The starting design is a 123-residue nanobody directed against an iron-only hydrogenase system regulator from Bacteroidota, possibly a single domain of that protein.

Target sequence: MSYNIIGILVRKPEAGSIKLQEVLTRYGNVIRNRLGIHRDEVAGGIIILDIYGDNNQKELFYKELDSIDGIEYKHINL

Starting nanobody: QVQLVESGGGLVQAGGSLRLSCAASESFFYISAMGWFRQAPGPEREFVATIGVYSGRTYYRNSVKGRFTISRDNAKNTVYLQMNNMKPEDTAVYYCAASQTSRATNPEEYDYWGQGTQVTVSS

The two are predicted to dock like this:
């Protein structure tokens, strides 16, 4: 059993936050848990996602994340 | 465990072309970016190009834009670097690398590294 965690840095919220929120809503079916972390040096904060479910939907989600300007993300597989 | 194997290096005359390949030994689980770095004599590995695993978005070092093209074959877990109009200053050991971080251009952001392949451009 592996656990999929995504860390998102929202560096330019004016560029990425609207699209990011749309993507997070559209792919709510692959997000088990969501945690927001406020950090002064990251203007839009940090979002931690616990990802699960259908592999095809997860890949589409990652493709959407990869298209959003103003954010950076990192996969962690535990 | 992911292992990266480069091939395609060698000797080329200035103005010539080479194509580097990088094959992953396993599937690209949880890899966000793959890229190429190079090291001439000296301590630092220099960013050359990166490609997003899911989107295919590419980023290049300014000095290679228009001459080098990074591409990816998802079916073969393979990334390529087409190097055209090569110059003596392109001489280096070229390293394939993979990162769990999106849009990674710094060596410190890369988690997996190949052994390197020598590219030599003669005048």
């Amino acid at each position: 059993m592996s656990y999929n965690i995504i860390g998102i840095l929202v560096r330019k919220p004016e560029a990425g936050s609207i699209k990011l929120q749309e993507v997070l809503t559209r792919y709510g079916n692959v997000i088990r848990n969501r945690l927001g972390i406020h950090r002064d040096e990251v203007a839009g904060g940090i979002i931690i996602l616990d990802i699960y479910g259908d592999n095809n939907q997860k890949e589409l989600f990652y493709k959407e994340l990869d298209s959003i300007d103003g954010i950076e993300y990192k996969h962690i597989n535990l | 465990q992911v292992q990266l194997v480069e091939s395609g290096g060698g000797l080329v005359q200035a103005g010539g072309s080479l194509r580097l390949s990088c094959a992953a030994s396993e599937s690209f689980f949880y890899i966000s970016a793959m890229g190429w770095f190079r090291q001439a004599p000296g301590p630092e590995r220099e960013f050359v190009a990166t490609i997003g695993v899911y989107s295919g978005r590419t980023y290049y070092r300014n000095s290679v834009k228009g001459r080098f093209t990074i591409s990816r074959d998802n079916a073969k877990n393979t990334v390529y670097l087409q190097m055209n109009n090569m110059k003596p200053e392109d001489t280096a050991v070229y390293y394939c690398a993979a990162s769990q971080t999106s849009r990674a251009t710094n060596p410190e952001e890369y988690d997996y590294w190949g052994q390197g392949t020598q590219v030599t451009v003669s005048s």

Residues are numbered sequentially along each chain, without an antibody numbering scheme. All structures and effects on binding here are a model's predictions, and none has been measured.

The nanobody lies across a helix and a neighboring strand of the target. CDR3 pairs with the strand, binder Gln100 and Ser102 making backbone hydrogen bonds to target His75 and Tyr73. CDR2 covers the helix around target Tyr62, Lys63 and Asp66, while binder Arg57 forms a salt bridge with target Asp69. CDR1 reaches the strand through Tyr30 and Ser32. Each mutant is built on the template, the best design so far, and compared with it.

## Mutant 1: Ser102→Leu/Arg103→Phe

Binder Ser102 hydrogen-bonds to the backbone of target Tyr73, and Arg103 to that of target Asp66, Ile68 and Ile71. With both replaced, computed binding goes down sharply, and no reliable pose emerges. Hydrophobic side chains cannot donate hydrogen bonds to backbone carbonyls, a likely cost, though either edit could be responsible.

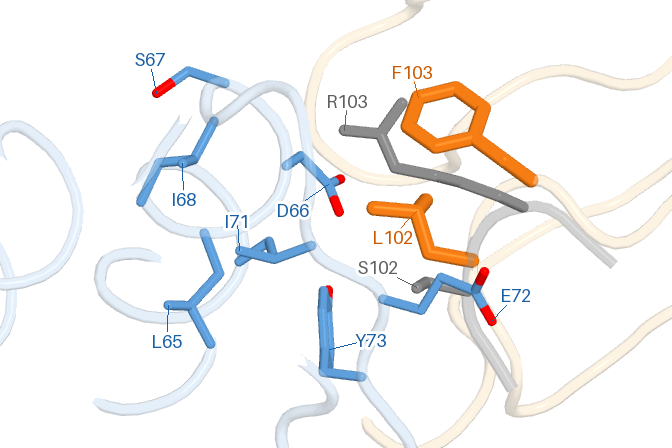
Ser102→Leu/Arg103→Phe near target Asp66, Ile68, Ile71 and Tyr73, with old side chains gray, new ones orange and target residues blue. Throughout, dashed lines are the polar contacts of just the one model drawn; the text follows the consensus of the predictions, so the two can differ.

## Mutant 2: Tyr30→Leu/Tyr54→Ile

Binder Tyr30 contacts target Asn4, His75 and Asn77, and Tyr54 lies against target Tyr62, Lys63 and His75. This mutant ranks far lower, and the model cannot place it with confidence. Losing two broad rings may remove too much packing, but their roles are not separated.

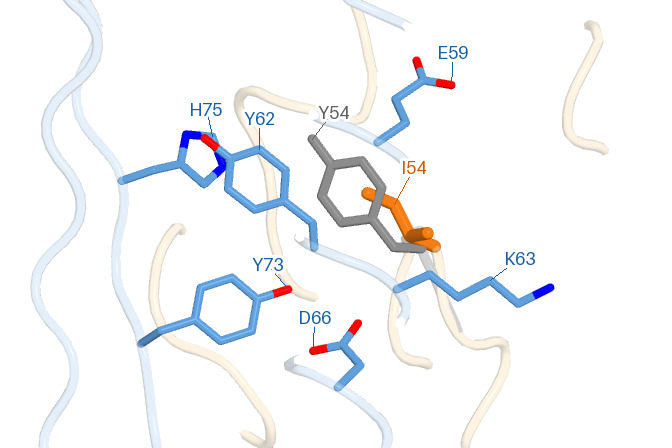
Tyr54→Ile beside target Tyr62, Lys63 and His75.

## Mutant 3: Tyr30→Gly/Ile31→Leu

Binder Tyr30 hydrogen-bonds to target Asn4, whereas Ile31 has no lasting contact. The pair is predicted to be tolerated, with no gain, so the template stays. Gly30 and Leu31 only graze the target, but binder Phe29 now rests on target Glu59 and Tyr62. The ring at 30 seems dispensable, perhaps because its neighbor compensates.

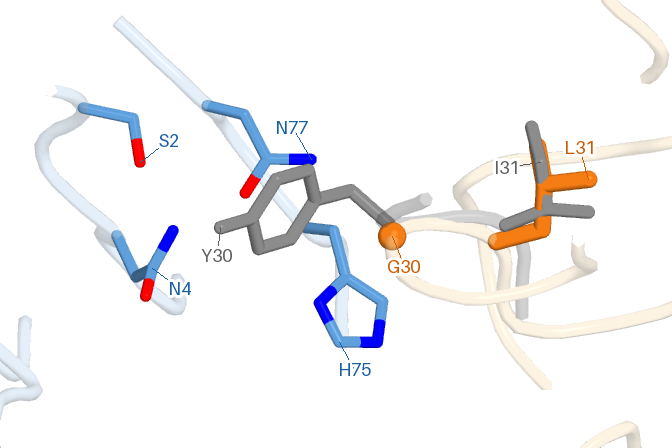
Tyr30→Gly/Ile31→Leu near target Asn4, His75 and Asn77.

## Mutant 4: Phe29→Leu/Tyr54→His

In the template, binder Phe29 makes no consistent contact, and Tyr54 touches target Tyr62, Lys63 and His75. Predicted binding is stronger, and this becomes the template. Leu29 settles against target Asn55, Lys58, Glu59 and Tyr62, while His54 keeps Tyr62 and Lys63. Binder Asp111 also gains a salt bridge to target Lys74. Leucine plausibly suits the helix's ring and side-chain carbons, although the two edits share the credit.

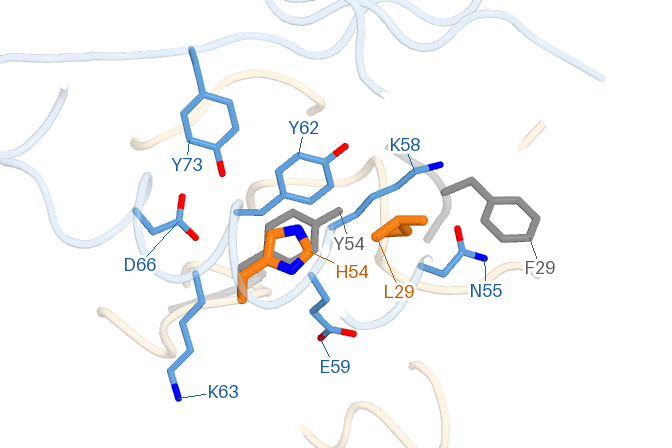
Phe29→Leu/Tyr54→His along target Asn55, Lys58, Glu59, Tyr62 and Lys63.

## Mutant 5: Leu29→Ile

Binder Leu29 occupies the helix patch from target Asn55 to Tyr62. Computed binding holds steady, and leucine is retained. Ile29 touches the same residues, which suggests that the patch accepts either branching pattern in a hydrophobic side chain of this size.

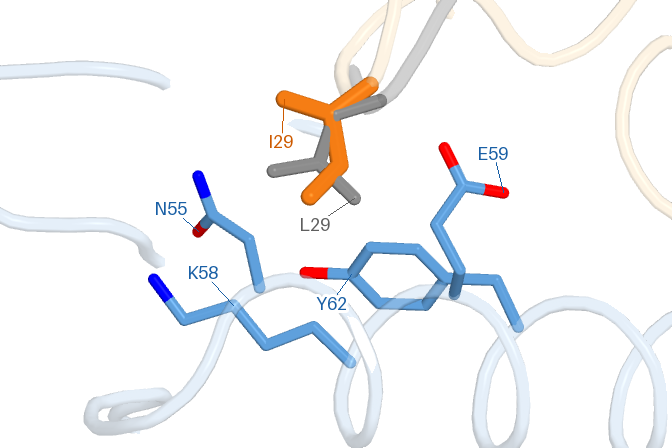
Leu29→Ile against target Asn55, Lys58, Glu59 and Tyr62.

## Mutant 6: Ser102→Arg

Binder Ser102 sits against target Tyr73 and bonds to its main chain. The edit is predicted to be severely damaging, leaving no dependable pose. Paired backbones run close together, so a small hydroxyl probably fits where arginine, or the earlier leucine, does not.

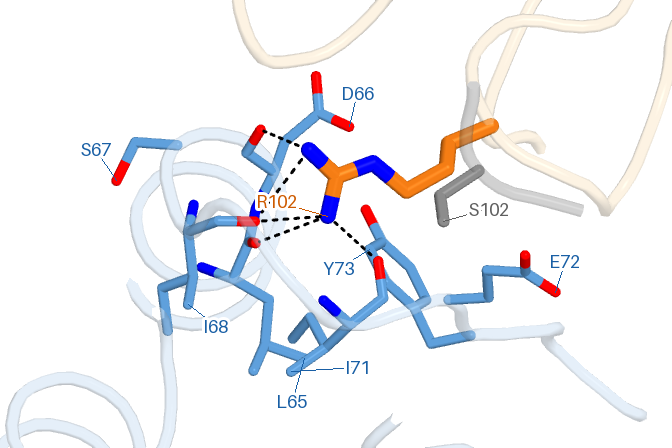
Ser102→Arg near target Ile71, Glu72 and Tyr73.

## Mutant 7: Ser55→Tyr/Ser102→Arg

Binder Ser55 contacts target Asp66, and Ser102 pairs with target Tyr73. Predicted binding is much weaker, again without a settled pose. Arg102 alone does comparable harm, so all we learn about Tyr55 is that it offers no rescue.

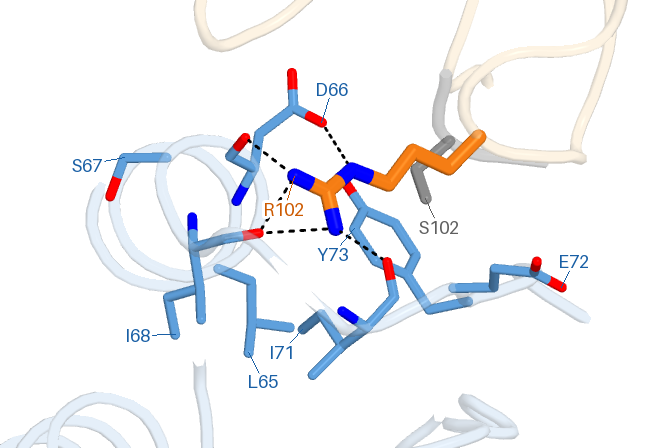
Ser102→Arg with target Asp66, Glu72 and Tyr73.

## Mutant 8: Ser32→Ala

Binder Ser32 touches target Tyr73 and, in this template, hydrogen-bonds to target His75. Removing its hydroxyl is predicted to stabilize the complex, and the edit is carried forward. Ala32 keeps the Tyr73 contact, and binder Arg57 gains a bond to the backbone of target Ser67. A methyl may suit the aromatic neighbor better, since a hydroxyl's hydrogen bond does not always repay the cost of leaving water.

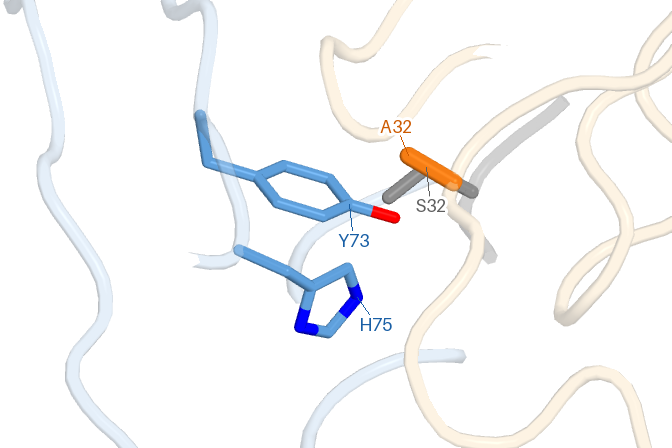
Ser32→Ala beside target Tyr73 and His75.

## Mutant 9: Gln100→Leu

Binder Gln100 lies on target His75, their backbones hydrogen-bonded. The mutant ranks level with the template and is not adopted. Leu100 preserves the bond and adds packing on target Lys74. The main chain, common to both residues, probably matters most here.

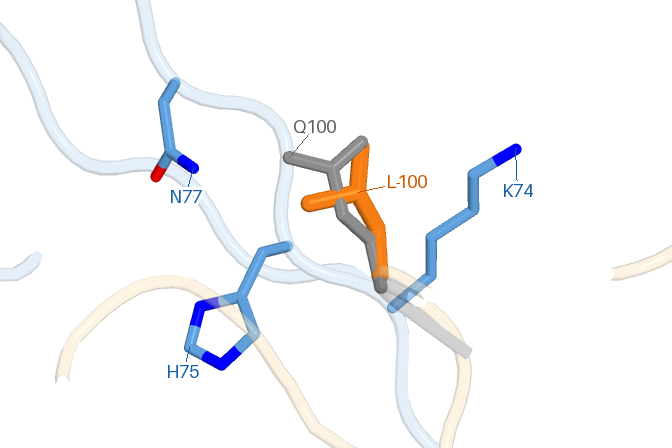
Gln100→Leu near target Lys74, His75 and Asn77.

## Mutant 10: Val53→Tyr/Ser55→Asn

Binder Val53 brushes target Asp66, which Ser55 holds through side-chain and backbone hydrogen bonds. Computed binding goes down. Tyr53 adds little contact despite its size, and Asn55 bonds only to the aspartate's backbone. The altered bonding may explain the loss, but the tyrosine could also contribute.

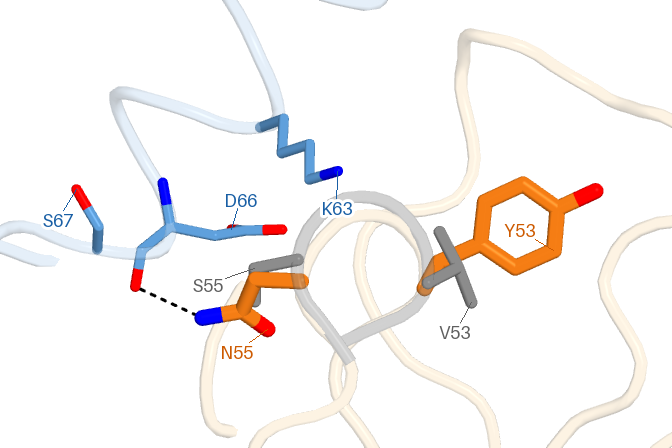
Val53→Tyr/Ser55→Asn near target Lys63, Asp66 and Ser67.

## Mutant 11: Gly52→Asp/Ser55→Met

Binder Gly52 is at the edge of contact with target Asp66, the hydrogen-bond partner of Ser55. These edits are predicted to destabilize the complex greatly. The nanobody adopts another pose, with Met55 on target Gly28 and Asn29 and Asp52 making no stable contact. Repulsion between aspartates and the missing hydroxyl could both disfavor the original site.

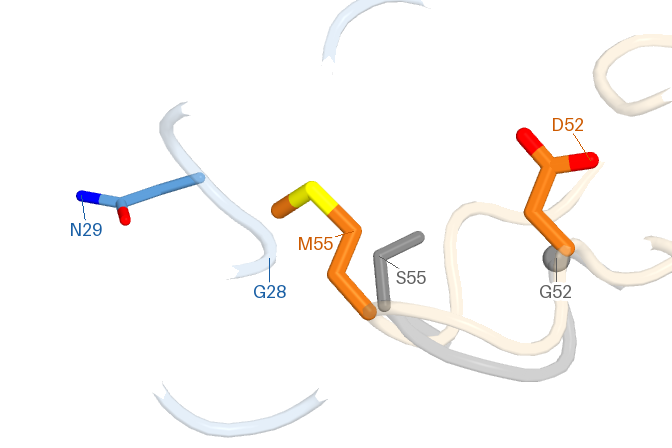
Gly52→Asp/Ser55→Met near target Gly28 and Asn29, with the old binder laid onto the new pose.

## Mutant 12: Ala32→Leu/Ser55→Arg

Binder Ala32 rests on target Tyr73, and Ser55 on target Asp66. The mutant ranks far below the template. Yet Leu32 still touches Tyr73, and Arg55 contacts target Lys63, Asp66 and Ser67, though without a salt bridge. The contacts do not explain so large a drop; crowding at either position is possible.

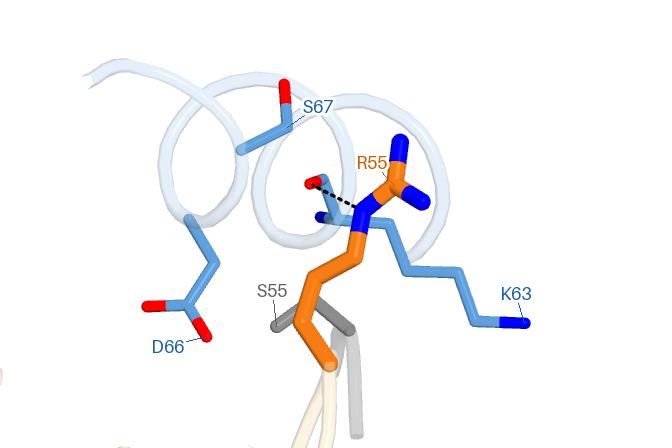
Ser55→Arg near target Lys63, Asp66 and Ser67.

## Mutant 13: Ala32→Ser/Arg57→Lys

Binder Ala32 touches target Tyr73, while Arg57 binds target Asp69 and the backbone of Ser67. Predicted binding is weaker. Ser32 bonds to target His75 again, Lys57 finds no regular partner, and binder Ser55 loses its bonds to target Asp66. Lysine may lack arginine's reach and multiple donors, but reversing the favorable alanine edit could be enough by itself.

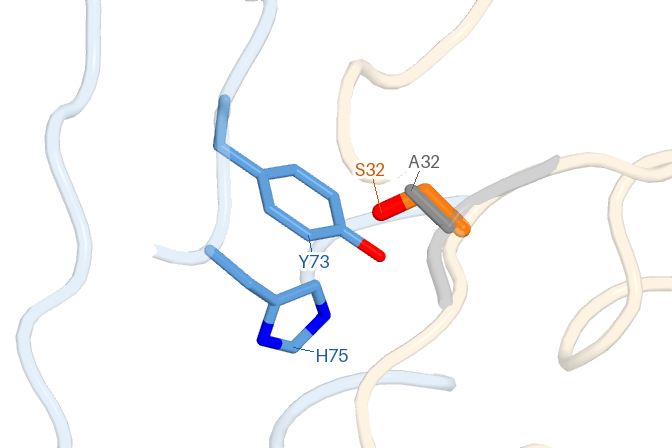
Ala32→Ser beside target Tyr73 and His75.

## Mutant 14: Ile31→Leu

Binder Ile31 makes only glancing contact with target His75. Leucine is predicted to be advantageous and joins the template. Its backbone hydrogen-bonds to His75, and binder His54 gains contact with target Glu59. Moving the branch away from the main chain may let CDR1 settle. Mutant 3 carries this edit without a gain, so context seems to matter.

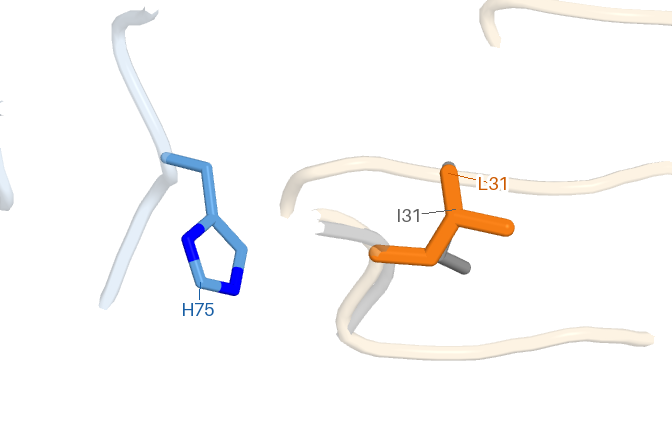
Ile31→Leu next to target His75.

## Mutant 15: Tyr30→Asp/Thr101→Trp

Binder Tyr30 now contacts target Asn4, Lys58 and Asn77, while Thr101 skims the strand from target Glu72 to Lys74. Computed binding is essentially unchanged, and the template stands. Asp30 hydrogen-bonds to Asn77, and Trp101 spreads over the strand and target Leu9. Either both positions are permissive, or a gain offsets a loss.

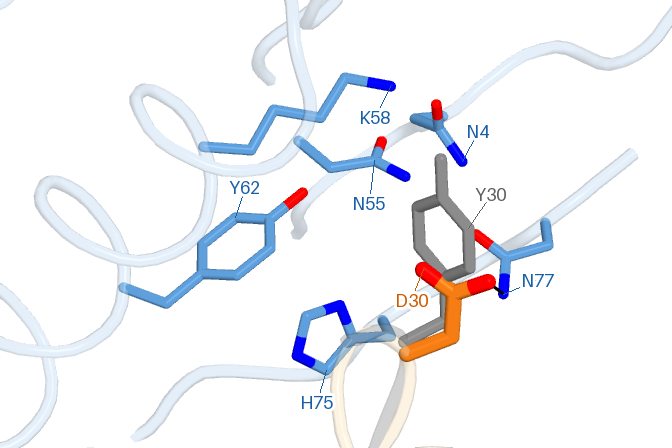
Tyr30→Asp near target Asn4, Lys58 and Asn77.

## Mutant 16: Leu31→Asp

Binder Leu31 bonds to target His75 through its backbone. Computed binding falls steeply. Asp31 keeps that bond, although binder His54 loses contact with target Glu59. Direct contacts say little here; a hydrophobic side chain may support the loop in a way that a charged one cannot.

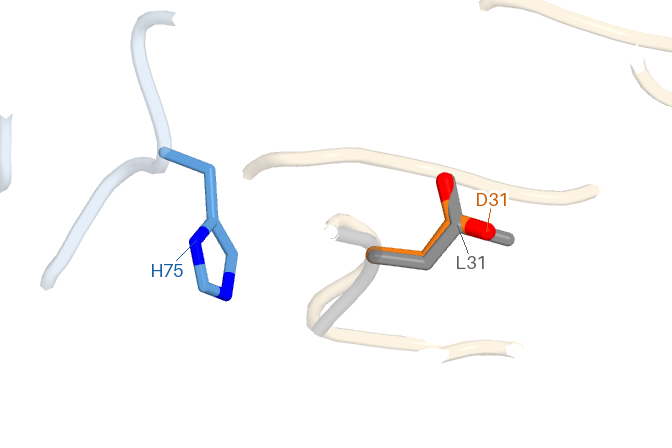
Leu31→Asp next to target His75.

## Mutant 17: Tyr30→Gly/Gln100→Leu/Thr101→Ser

Binder Tyr30 contacts target Asn4, Lys58 and Asn77, Gln100 pairs with target His75, and Thr101 lightly touches the strand. The mutant ranks higher and becomes the template. The Gly30 backbone bonds to Asn77, while Leu100 and Ser101 both meet target Lys74. The loops may fit the strand more closely together. Gly30 and Leu100 each appear in an earlier neutral mutant, and no single edit can be credited.

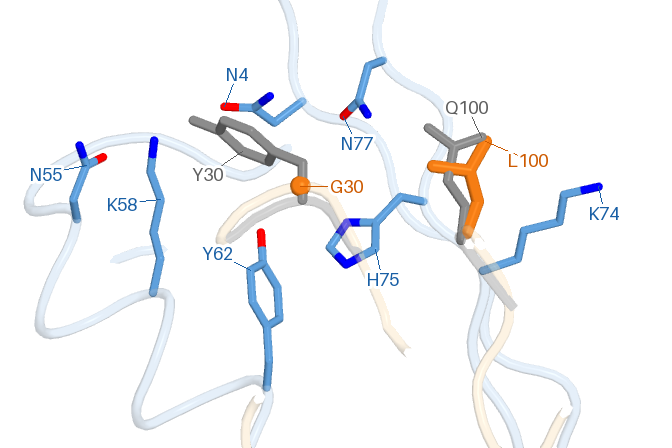
Tyr30→Gly/Gln100→Leu near target Asn4, Lys74, His75 and Asn77.

## Mutant 18: Leu29→Lys

Binder Leu29 lies against target Asn55, Glu59 and Tyr62. The edit is predicted to be highly damaging. Lys29 holds no contact, even with Glu59 available, and binder Leu31 and Leu100 lose interactions with target His75. Despite its polar residues, this patch apparently rewards the hydrophobic packing that leucine and isoleucine provide.

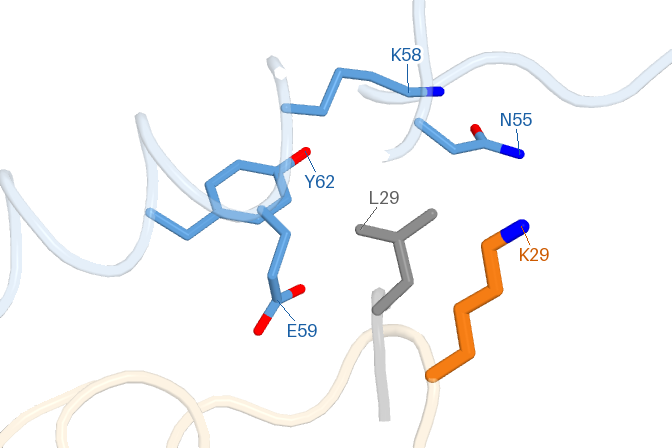
Leu29→Lys near target Asn55, Lys58, Glu59 and Tyr62.

## Mutant 19: Gly52→His/Ser55→Gly

Binder Gly52 scarcely reaches target Asp66, while Ser55 hydrogen-bonds to it. Computed binding goes up, and both edits are kept. His52 now lies against Asp66, and Gly55 bonds to it through the backbone. Glycine may make room for the histidine, though neither is tested alone. The gain comes even as binder Arg103 gives up its hydrogen bonds to the target backbone and moves against target Glu72, near the like-charged Arg11.

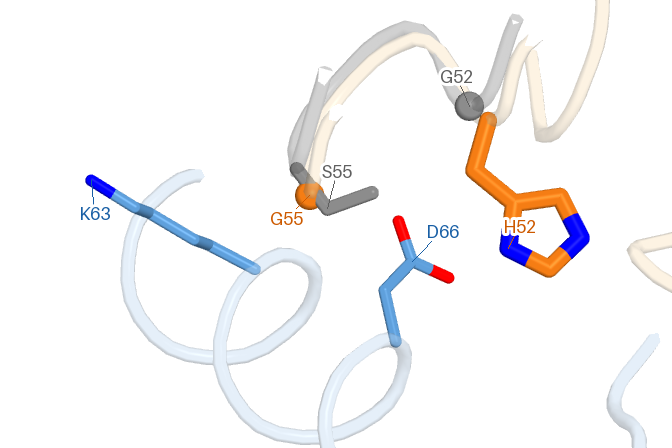
Gly52→His/Ser55→Gly near target Lys63 and Asp66.

## The resulting design

Mutant 19 is the best overall, ranking far above the start with a confidently predicted interface. It carries Phe29→Leu/Tyr30→Gly/Ile31→Leu/Ser32→Ala/Gly52→His/Tyr54→His/Ser55→Gly/Gln100→Leu/Thr101→Ser.

Final sequence: QVQLVESGGGLVQAGGSLRLSCAASESFLGLAAMGWFRQAPGPEREFVATIHVHGGRTYYRNSVKGRFTISRDNAKNTVYLQMNNMKPEDTAVYYCAASLSSRATNPEEYDYWGQGTQVTVSS

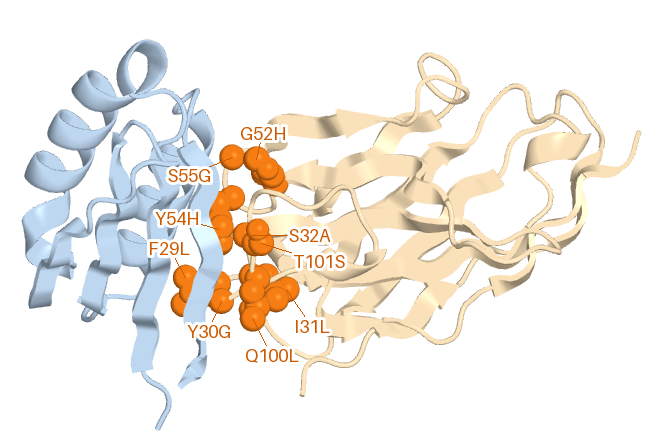
The whole final complex, with the target pale blue, the binder pale orange and side chains that differ from the start as orange spheres.

## What the target wants

On the strand, the predictions favor backbone pairing of binder positions 100 and 102 with target His75 and Tyr73, with a small serine at 102. Alanine at binder 32 suits Tyr73, and leucine at 31 suits the loop beside His75. Binder positions 30, 100 and 101 accept more variety.

On the helix, they favor leucine or isoleucine at binder 29 against target Asn55, Glu59 and Tyr62, and a ring such as histidine at 54 over target Tyr62 and Lys63. Binder His52 with Gly55 serves target Asp66, and Arg57 supplies the salt bridge to target Asp69.

The clearest things to avoid are lysine at binder 29, aspartate at 31 and arginine at 102. Bulk at 32 or 55, aspartate at 52, isoleucine at 54 and lysine at 57 are also suspect, though each is seen only alongside another edit. Overall, the predictions favor compact side chains that leave the backbone hydrogen bonds intact.